# Antibody Fv design against a DUF771 domain-containing protein

Target, the DUF771 domain-containing protein of Schleiferilactobacillus harbinensis: MPELVKRYHQNPTWFADNVFQVPRFMKVLRGQCVMYPREGVKGYTCEPEAFGEFMKKWFPEIAQNAIKGGKF

Starting Fv: VH: QVQLVQSGAEVKKPGSSVKVSCKASGYNFTYYNIHWVRQAPGQGLEWIGYIYPGDDETEYNQKFKDKATITADESTNTAYMELSSLRSEDTAVYYCARLTLVSSYWGQGTLVTVSS VL: DIQMTQSPSTLSASVGDRVTITCSASSSVAFLHWYQQKPGKAPKLLIYTDDRLASGVPARFSGSGSGTEFTLTISSLQPDDFATYYCHQNFETPYTFGQGTKVEVK

Predicted complex (target, then binder):
């Protein structure tokens, strides 16, 4: 998470609300490149290369929707 | 080094069931989905479903939701797919695979033959 | 469901030829992959996320396209390249493959 905060200038809650917990994205990310929280695991862990490719494709749309309060 | 090793070939009669195993090594088993993909003789690839071993959540192709049951055992780093009510058209090679946006690792495949 | 249609289904070619395979999706796809498969073997990833070469894949392979139309190109076909090629989307479940394109010796 700290690396994501630095790269995208967004806090961990922003990532949860606008990326990790969006149902459409969750189906793509979980088990492909993001380990989601479970019992005994508090945060999200991202595989850097695969998550980077995802964000490259989607970040402009994610950021715009977050500003407008929309969802995918 | 990531490896997926599948159980051996099976010959089954119609109406029976089969459980194929896929033992993973070389990575954190709970971090990635394990997919199951079938290939009938002379045919293309068809996605069956996946399991996320971290919380045992599954997703199925609707075509297979009443045919296949996908499970995982974290203690042995092994995923399983059980096929029920086998018919001759279920004859195929079944692969397990770890698929991400940037990489893929495949088991060697398991031939399941269903014949009288 | 997103249907993936490849063209051609079979392609006869000689060593040195430029080979082009197309994949058409029934709706927009964000992540398109290309696989190579030889008889008796599991598929091998060639191209990921439309146009990225997988590790160890020769530079003669390239991917292009976006949205619904994608192309795999082999700039100069080699003997090792006679195989079946599949496009694959892992963007929206059910994940789907194209029907395959067999590249065989002319």
């Amino acid at each position: 998470m700290p690396e994501l905060v630095k790269r995208y200038h967004q806090n961990p809650t922003w990532f949860a609300d606008n990326v990790f917990q969006v149902p459409r994205f969750m189906k793509v990310l979980r088990g492909q490149c993001v380990m989601y929280p479970r019992e005994g695991v508090k945060g999200y862990t991202c595989e850097p290369e695969a998550f980077g490719e995802f964000m490259k494709k989607w970040f402009p749309e994610i950021a715009q929707n977050a500003i407008k309060g929309g969802k995918f | 080094q990531v490896q997926l090793v599948q159980s051996g070939a099976e010959v089954k009669k119609p109406g029976s069931s089969v459980k194929v195993s896929c033992k993973a090594s070389g990575y954190n088993f709970t971090y990635y989905n394990i997919h199951w993909v079938r290939q009938a003789p002379g045919q293309g690839l068809e996605w069956i479903g996946y399991i996320y071993p971290g919380d045992d959540e599954t997703e199925y192709n609707q075509k297979f939701k009443d045919k296949a049951t996908i499970t995982a055992d974290e203690s042995t780093n092994t995923a399983y797919m059980e096929l029920s009510s086998l018919r001759s058209e279920d004859t195929a090679v079944y692969y397990c695979a770890r698929l991400t946006l940037v990489s893929s690792y495949w088991g060697q495949g398991t031939l399941v033959t269903v014949s009288s | 469901d997103i249907q993936m249609t490849q063209s051609p289904s079979t392609l006869s070619a000689s060593v040195g030829d430029r080979v082009t395979i197309t994949c058409s999706a029934s709706s927009s796809v964000a992540f398109l992959h290309w696989y190579q498969q030889k008889p008796g073997k599991a598929p091998k990833l060639l191209i990921y996320t439309d146009d990225r070469l997988a590790s160890g894949v020769p530079a003669r392979f390239s991917g292009s396209g976006s949205g619904t139309e994608f192309t795999l190109t082999i700039s100069s076909l080699q003997p090792d390249d006679f195989a079946t090629y599949y496009c694959h989307q892992n963007f929206e479940t059910p994940y789907t493959f194209g029907q395959g394109t067999k590249v065989e010796v002319k």

The site comprised a target loop spanning Arg30 to Arg38, nearby Val41 and Glu47, and helical surfaces at Lys27–Val28 and from Glu49 to Trp58. Binder residues are labelled VH or VL and numbered sequentially along each chain. All structures and binding effects came from computational prediction, not from experiment.

## CDR-H1 and neighbouring loops

The first candidate, VH Y32F + N33A, altered the starting Fv, which had no reliable placement and thus no assignable contacts. With these substitutions, the Fv was predicted to bind worse. Its placement remained uncertain, leaving no structural explanation.

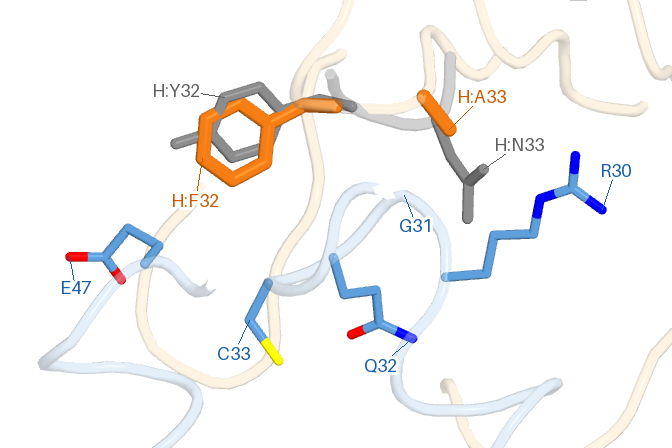
VH Y32F + N33A near target Arg30–Cys33 and Glu47, with old side chains gray, new ones orange and target residues blue. Dashes in these pictures mark polar contacts in a single prediction; the description keeps to bonds found in a majority of the models.

VH Y31K + VL F91L replaced two aromatic residues, also without assignable contacts. The pair rendered the modelled Fv less sticky toward the target, and again no dependable pose emerged.

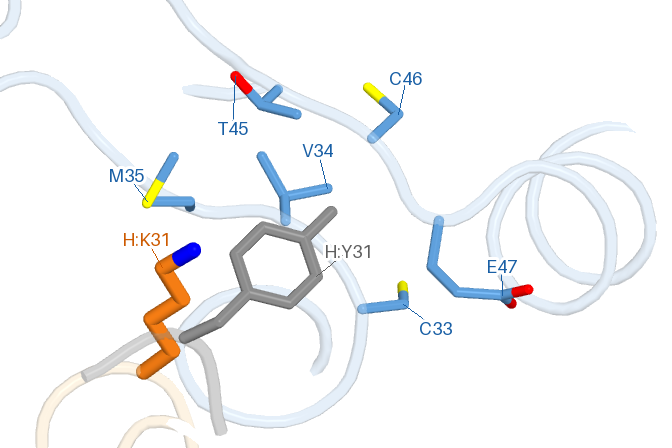
VH Y31K near target Cys33–Met35 and Thr45–Glu47.

VH Y31G + Y52L removed two tyrosines from the same starting Fv. Tighter binding was computed, and this became the working design. A pose now emerged, with VH Gly31 grazing target Gly31 and Met35 and VH Leu52 resting against target Arg30. Less bulk may have let the target loop approach.

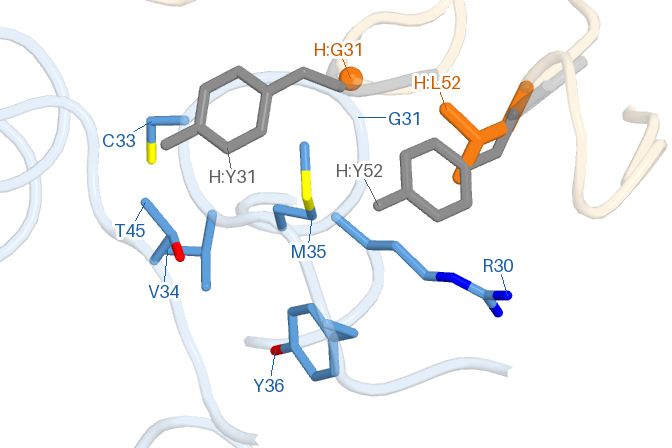
VH Y31G + Y52L near target Arg30, Gly31 and Cys33–Tyr36.

## CDR-H2 and the light-chain contacts

VH D55E + VL R52Y changed two charged residues. VH Asp55 had formed salt bridges with target Arg30 and Arg38, while VL Arg52 had paired with target Glu53, close to the like-charged Lys56. The candidate was expected to fall far short of the working design in binding. No reliable pose remained, possibly because tyrosine could not replace the ion pair with Glu53.

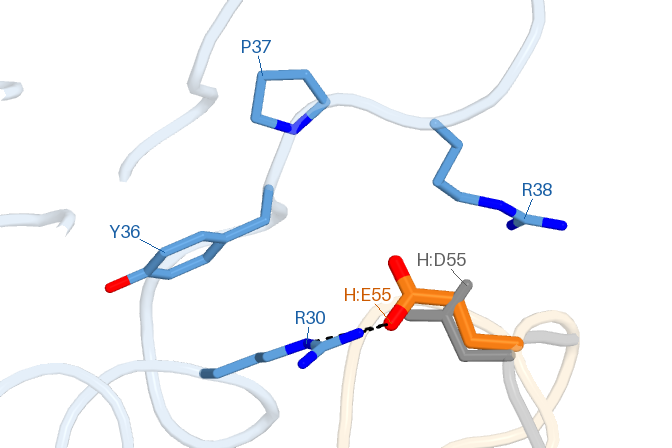
VH D55E near target Arg30 and Tyr36–Arg38.

VH D55Y + VL F31I replaced the same aspartate and a phenylalanine that lay against target Val28, Phe54, Lys57 and Trp58. The pair was predicted to enhance affinity and was carried forward. VH Tyr55 lay against target Tyr36 and Arg38 and hydrogen-bonded to the Tyr36 backbone, while VL Ile31 retained Val28 and Trp58. The VH Gly54 backbone gained a hydrogen bond to target Arg38, although VL Tyr48 lost one to target Glu49. Aromatic packing may have outweighed the lost salt bridges.

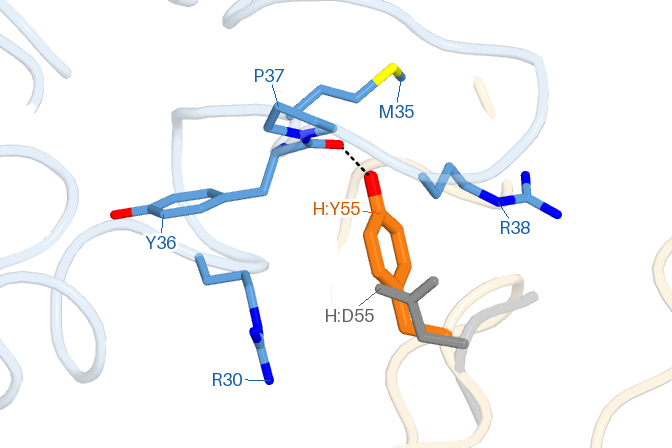
VH D55Y near target Arg30 and Met35–Arg38.

VH G31S + G54Y added side chains at VH Gly31, which skimmed target Gly31, Gln32 and Met35, and at VH Gly54, whose backbone bonded to target Arg38. With these changes, binding was predicted to worsen. VH Tyr54 added packing and hydrogen bonds along the target loop, but the salt bridge from VH Glu74 to target Arg38 disappeared, as did the contact of VH Val102 with target Glu49. The added bulk may have shifted the Fv.

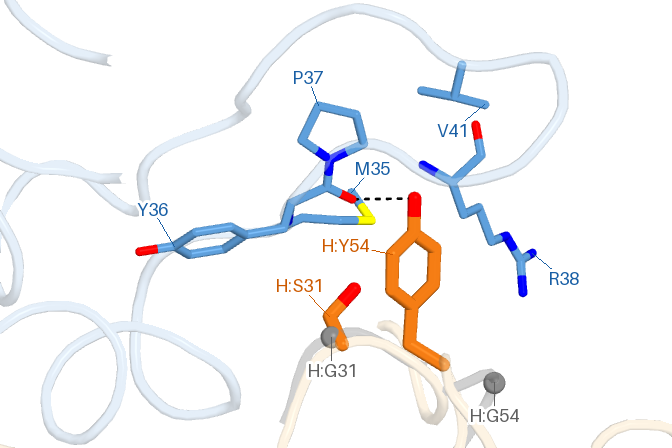
VH G31S + G54Y near target Met35–Arg38 and Val41.

## The CDR3 loops and CDR-H2

VH L101R + V102Y enlarged two CDR-H3 residues. The leucine had contacted target Val28 and Phe54, with a backbone hydrogen bond to Gln32, and the valine had sat against target Glu49, Ala50 and Glu53. The pair made the modelled Fv far less sticky, and its placement became uncertain. Charge on a hydrophobic patch, crowding, or both were plausible causes.

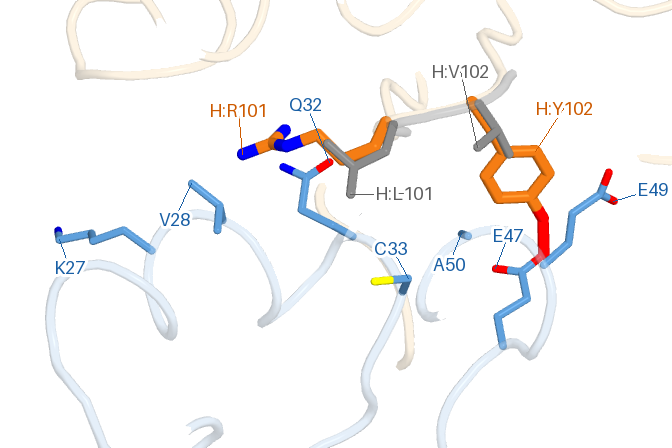
VH L101R + V102Y near target Val28, Gln32, Cys33, Glu49 and Ala50.

VH E57Y + VL F91Y replaced a glutamate paired with target Arg30 and a phenylalanine lacking steady contact. The computed result was tighter binding, and both substitutions were kept. The new tyrosines only brushed target Arg30 and Arg24, respectively, while VH Thr30 gained contact with target Arg38. These sparse contacts did not clearly explain the gain.

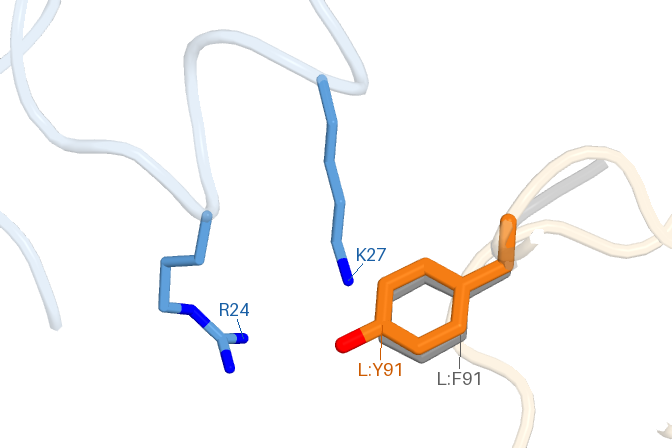
VL F91Y near target Arg24 and Lys27.

VH Y55D + Y57V removed the rings that lay against target Tyr36 and Arg38 and beside Arg30, respectively. The candidate was expected to trail the working design in binding. VH Asp55 recovered its salt bridges to both arginines, and VH Val57 made only marginal contact. This again suggested that the loop preferred aromatic packing to charge pairing, although neither substitution was tested alone.

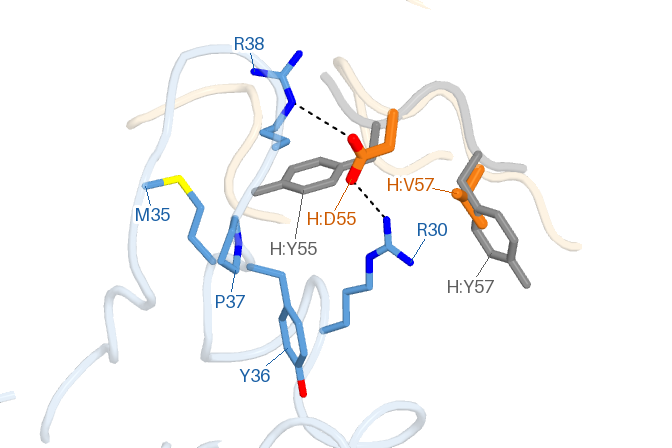
VH Y55D + Y57V near target Arg30 and Met35–Arg38.

## Around target Arg30 and Gly31

VH G31I + L52P changed the glycine bordering target Gly31 and Met35 and the leucine against target Arg30. The pair was predicted to lower affinity sharply. No dependable pose survived; isoleucine may have crowded the target loop, or proline may have distorted CDR-H2.

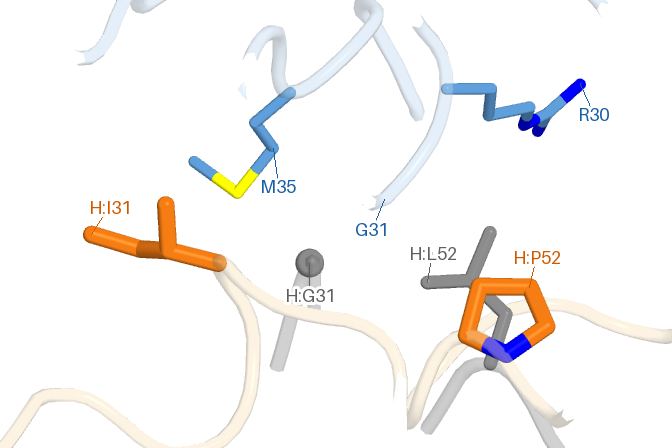
VH G31I + L52P near target Arg30, Gly31 and Met35.

VH N33S + L99E altered an asparagine that touched target Gly31 and shared a backbone hydrogen bond with it, and a leucine at the edge of target Gly31 and Gln32. With both changes, the Fv was predicted to bind worse. VH Ser33 kept the backbone bond and added a side-chain bond but lost the packing, while VH Glu99 found no charged partner. Desolvating an unpaired carboxylate may have been costly.

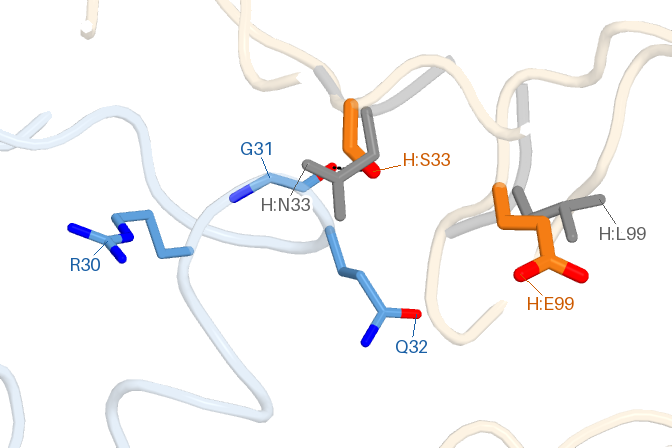
VH N33S + L99E near target Arg30–Gln32.

VH T30I + L52Y enlarged residues contacting target Arg38 and Arg30, respectively. The pair rendered the modelled Fv stickier and entered the working design. VH Ile30 additionally reached target Met35. The restored VH Tyr52 covered target Arg30 and Gly31 and bonded to the Tyr36 backbone, while VH Tyr55 moved its hydrogen bond to the target Pro37 backbone and gained packing against Arg30 and Pro37. Fuller coverage of the loop probably helped, suggesting that the earlier gain from VH Y31G + Y52L owed more to the glycine.

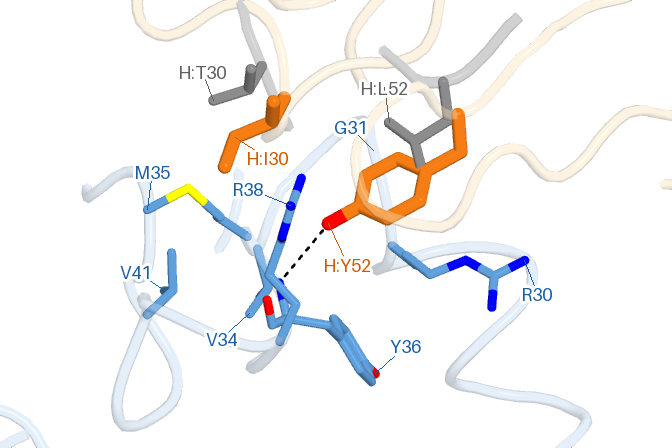
VH T30I + L52Y near target Arg30, Gly31, Met35, Tyr36 and Arg38.

VH N28Q + Y52T changed an asparagine that grazed target Met35 and the tyrosine spanning target Arg30, Gly31 and Tyr36. Weaker binding was computed. VH Gln28 remained peripheral, VH Thr52 scarcely reached the loop, and VH Tyr55 reverted to its earlier contacts. Threonine was probably too short to replace the ring.

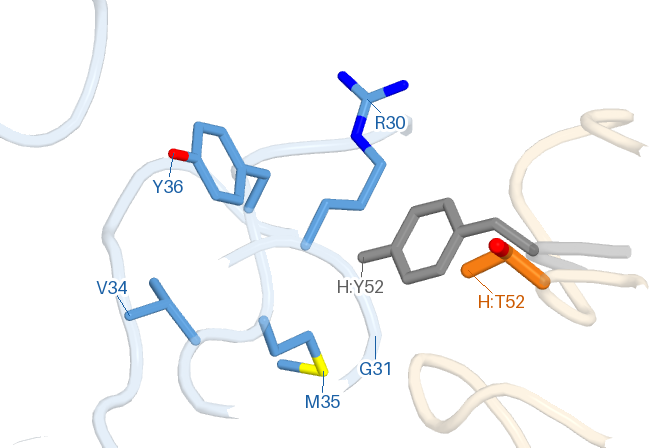
VH Y52T near target Arg30, Gly31 and Val34–Tyr36.

VH Y52F + Y55P replaced both tyrosines that lay along the target loop and bonded to its backbone. The candidate was expected to bind far less well than the working design. VH Phe52 kept its packing but lacked the hydroxyl for bonding, VH Pro55 lost nearly all contact, and VH Leu101 no longer touched target Cys33. The combined loss of hydrogen bonds and packing probably loosened the interface.

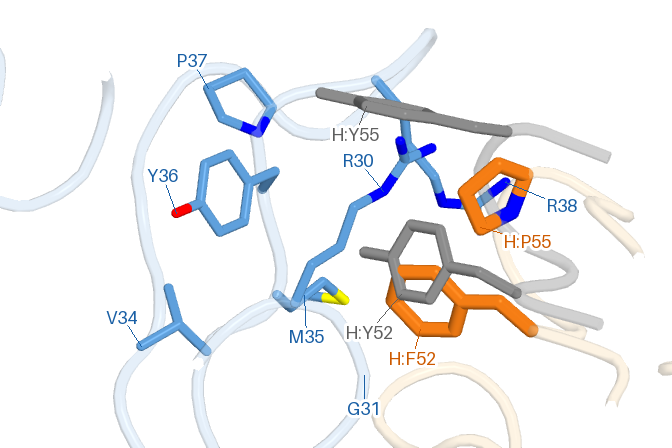
VH Y52F + Y55P near target Arg30, Gly31 and Tyr36–Arg38.

## CDR-H3 and CDR-L2

VH T100K + VL D50E lengthened a threonine against target Gln32 and an aspartate paired with target Lys57. The pair was predicted to lower affinity greatly. VH Lys100 formed a salt bridge with target Glu47, VL Glu50 retained Lys57, and VH Tyr32 gained loop contacts. However, packing was lost between VH Tyr55 and target Tyr36, VH Leu101 and target Cys33, and VL Ala30 and target Trp58. The longer side chains may have displaced the Fv.

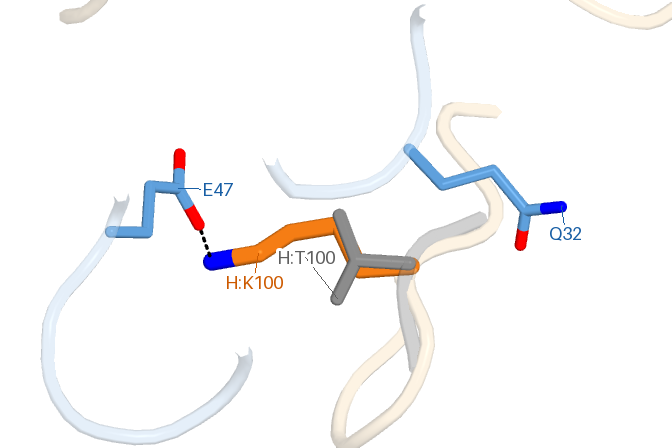
VH T100K near target Gln32 and Glu47.

## The complete interface

The best design carried VH T30I + Y31G + D55Y + E57Y and VL F31I + F91Y. It was predicted to bind far better than the starting Fv, with moderate confidence in the interface.

Final Fv: VH: QVQLVQSGAEVKKPGSSVKVSCKASGYNFIGYNIHWVRQAPGQGLEWIGYIYPGYDYTEYNQKFKDKATITADESTNTAYMELSSLRSEDTAVYYCARLTLVSSYWGQGTLVTVSS VL: DIQMTQSPSTLSASVGDRVTITCSASSSVAILHWYQQKPGKAPKLLIYTDDRLASGVPARFSGSGSGTEFTLTISSLQPDDFATYYCHQNYETPYTFGQGTKVEVK

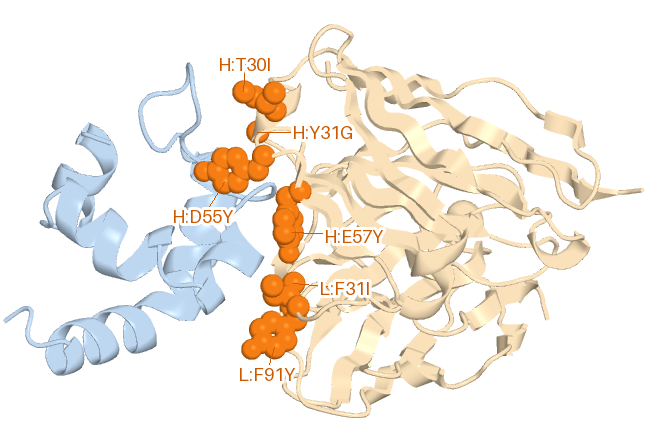
The final complex, with the target pale blue, the binder pale orange and side chains differing from the start as orange spheres.

Along the target's Arg30–Arg38 loop, the predictions favored tyrosines at VH 52 and 55, which combined packing with hydrogen bonds to the target backbone. They were supported by VH Ile30, Asn33 and Tyr57, a glycine at VH 31, and the VH Glu74 salt bridge to target Arg38. On the target helices, the favored design placed aliphatic VH Leu101 and Val102 against Phe54 and Ala50, and VL Ile31 against Val28 and Trp58. VL Asp50 and Arg52 complemented target Lys57 and Glu53.

The predictions disfavored candidates with side chains at VH 31 or 54, proline in CDR-H2, or new charges at VH 99–101. Because substitutions came in pairs, these individual preferences remained inferences. Added salt bridges did not ensure better predicted binding when existing packing was lost.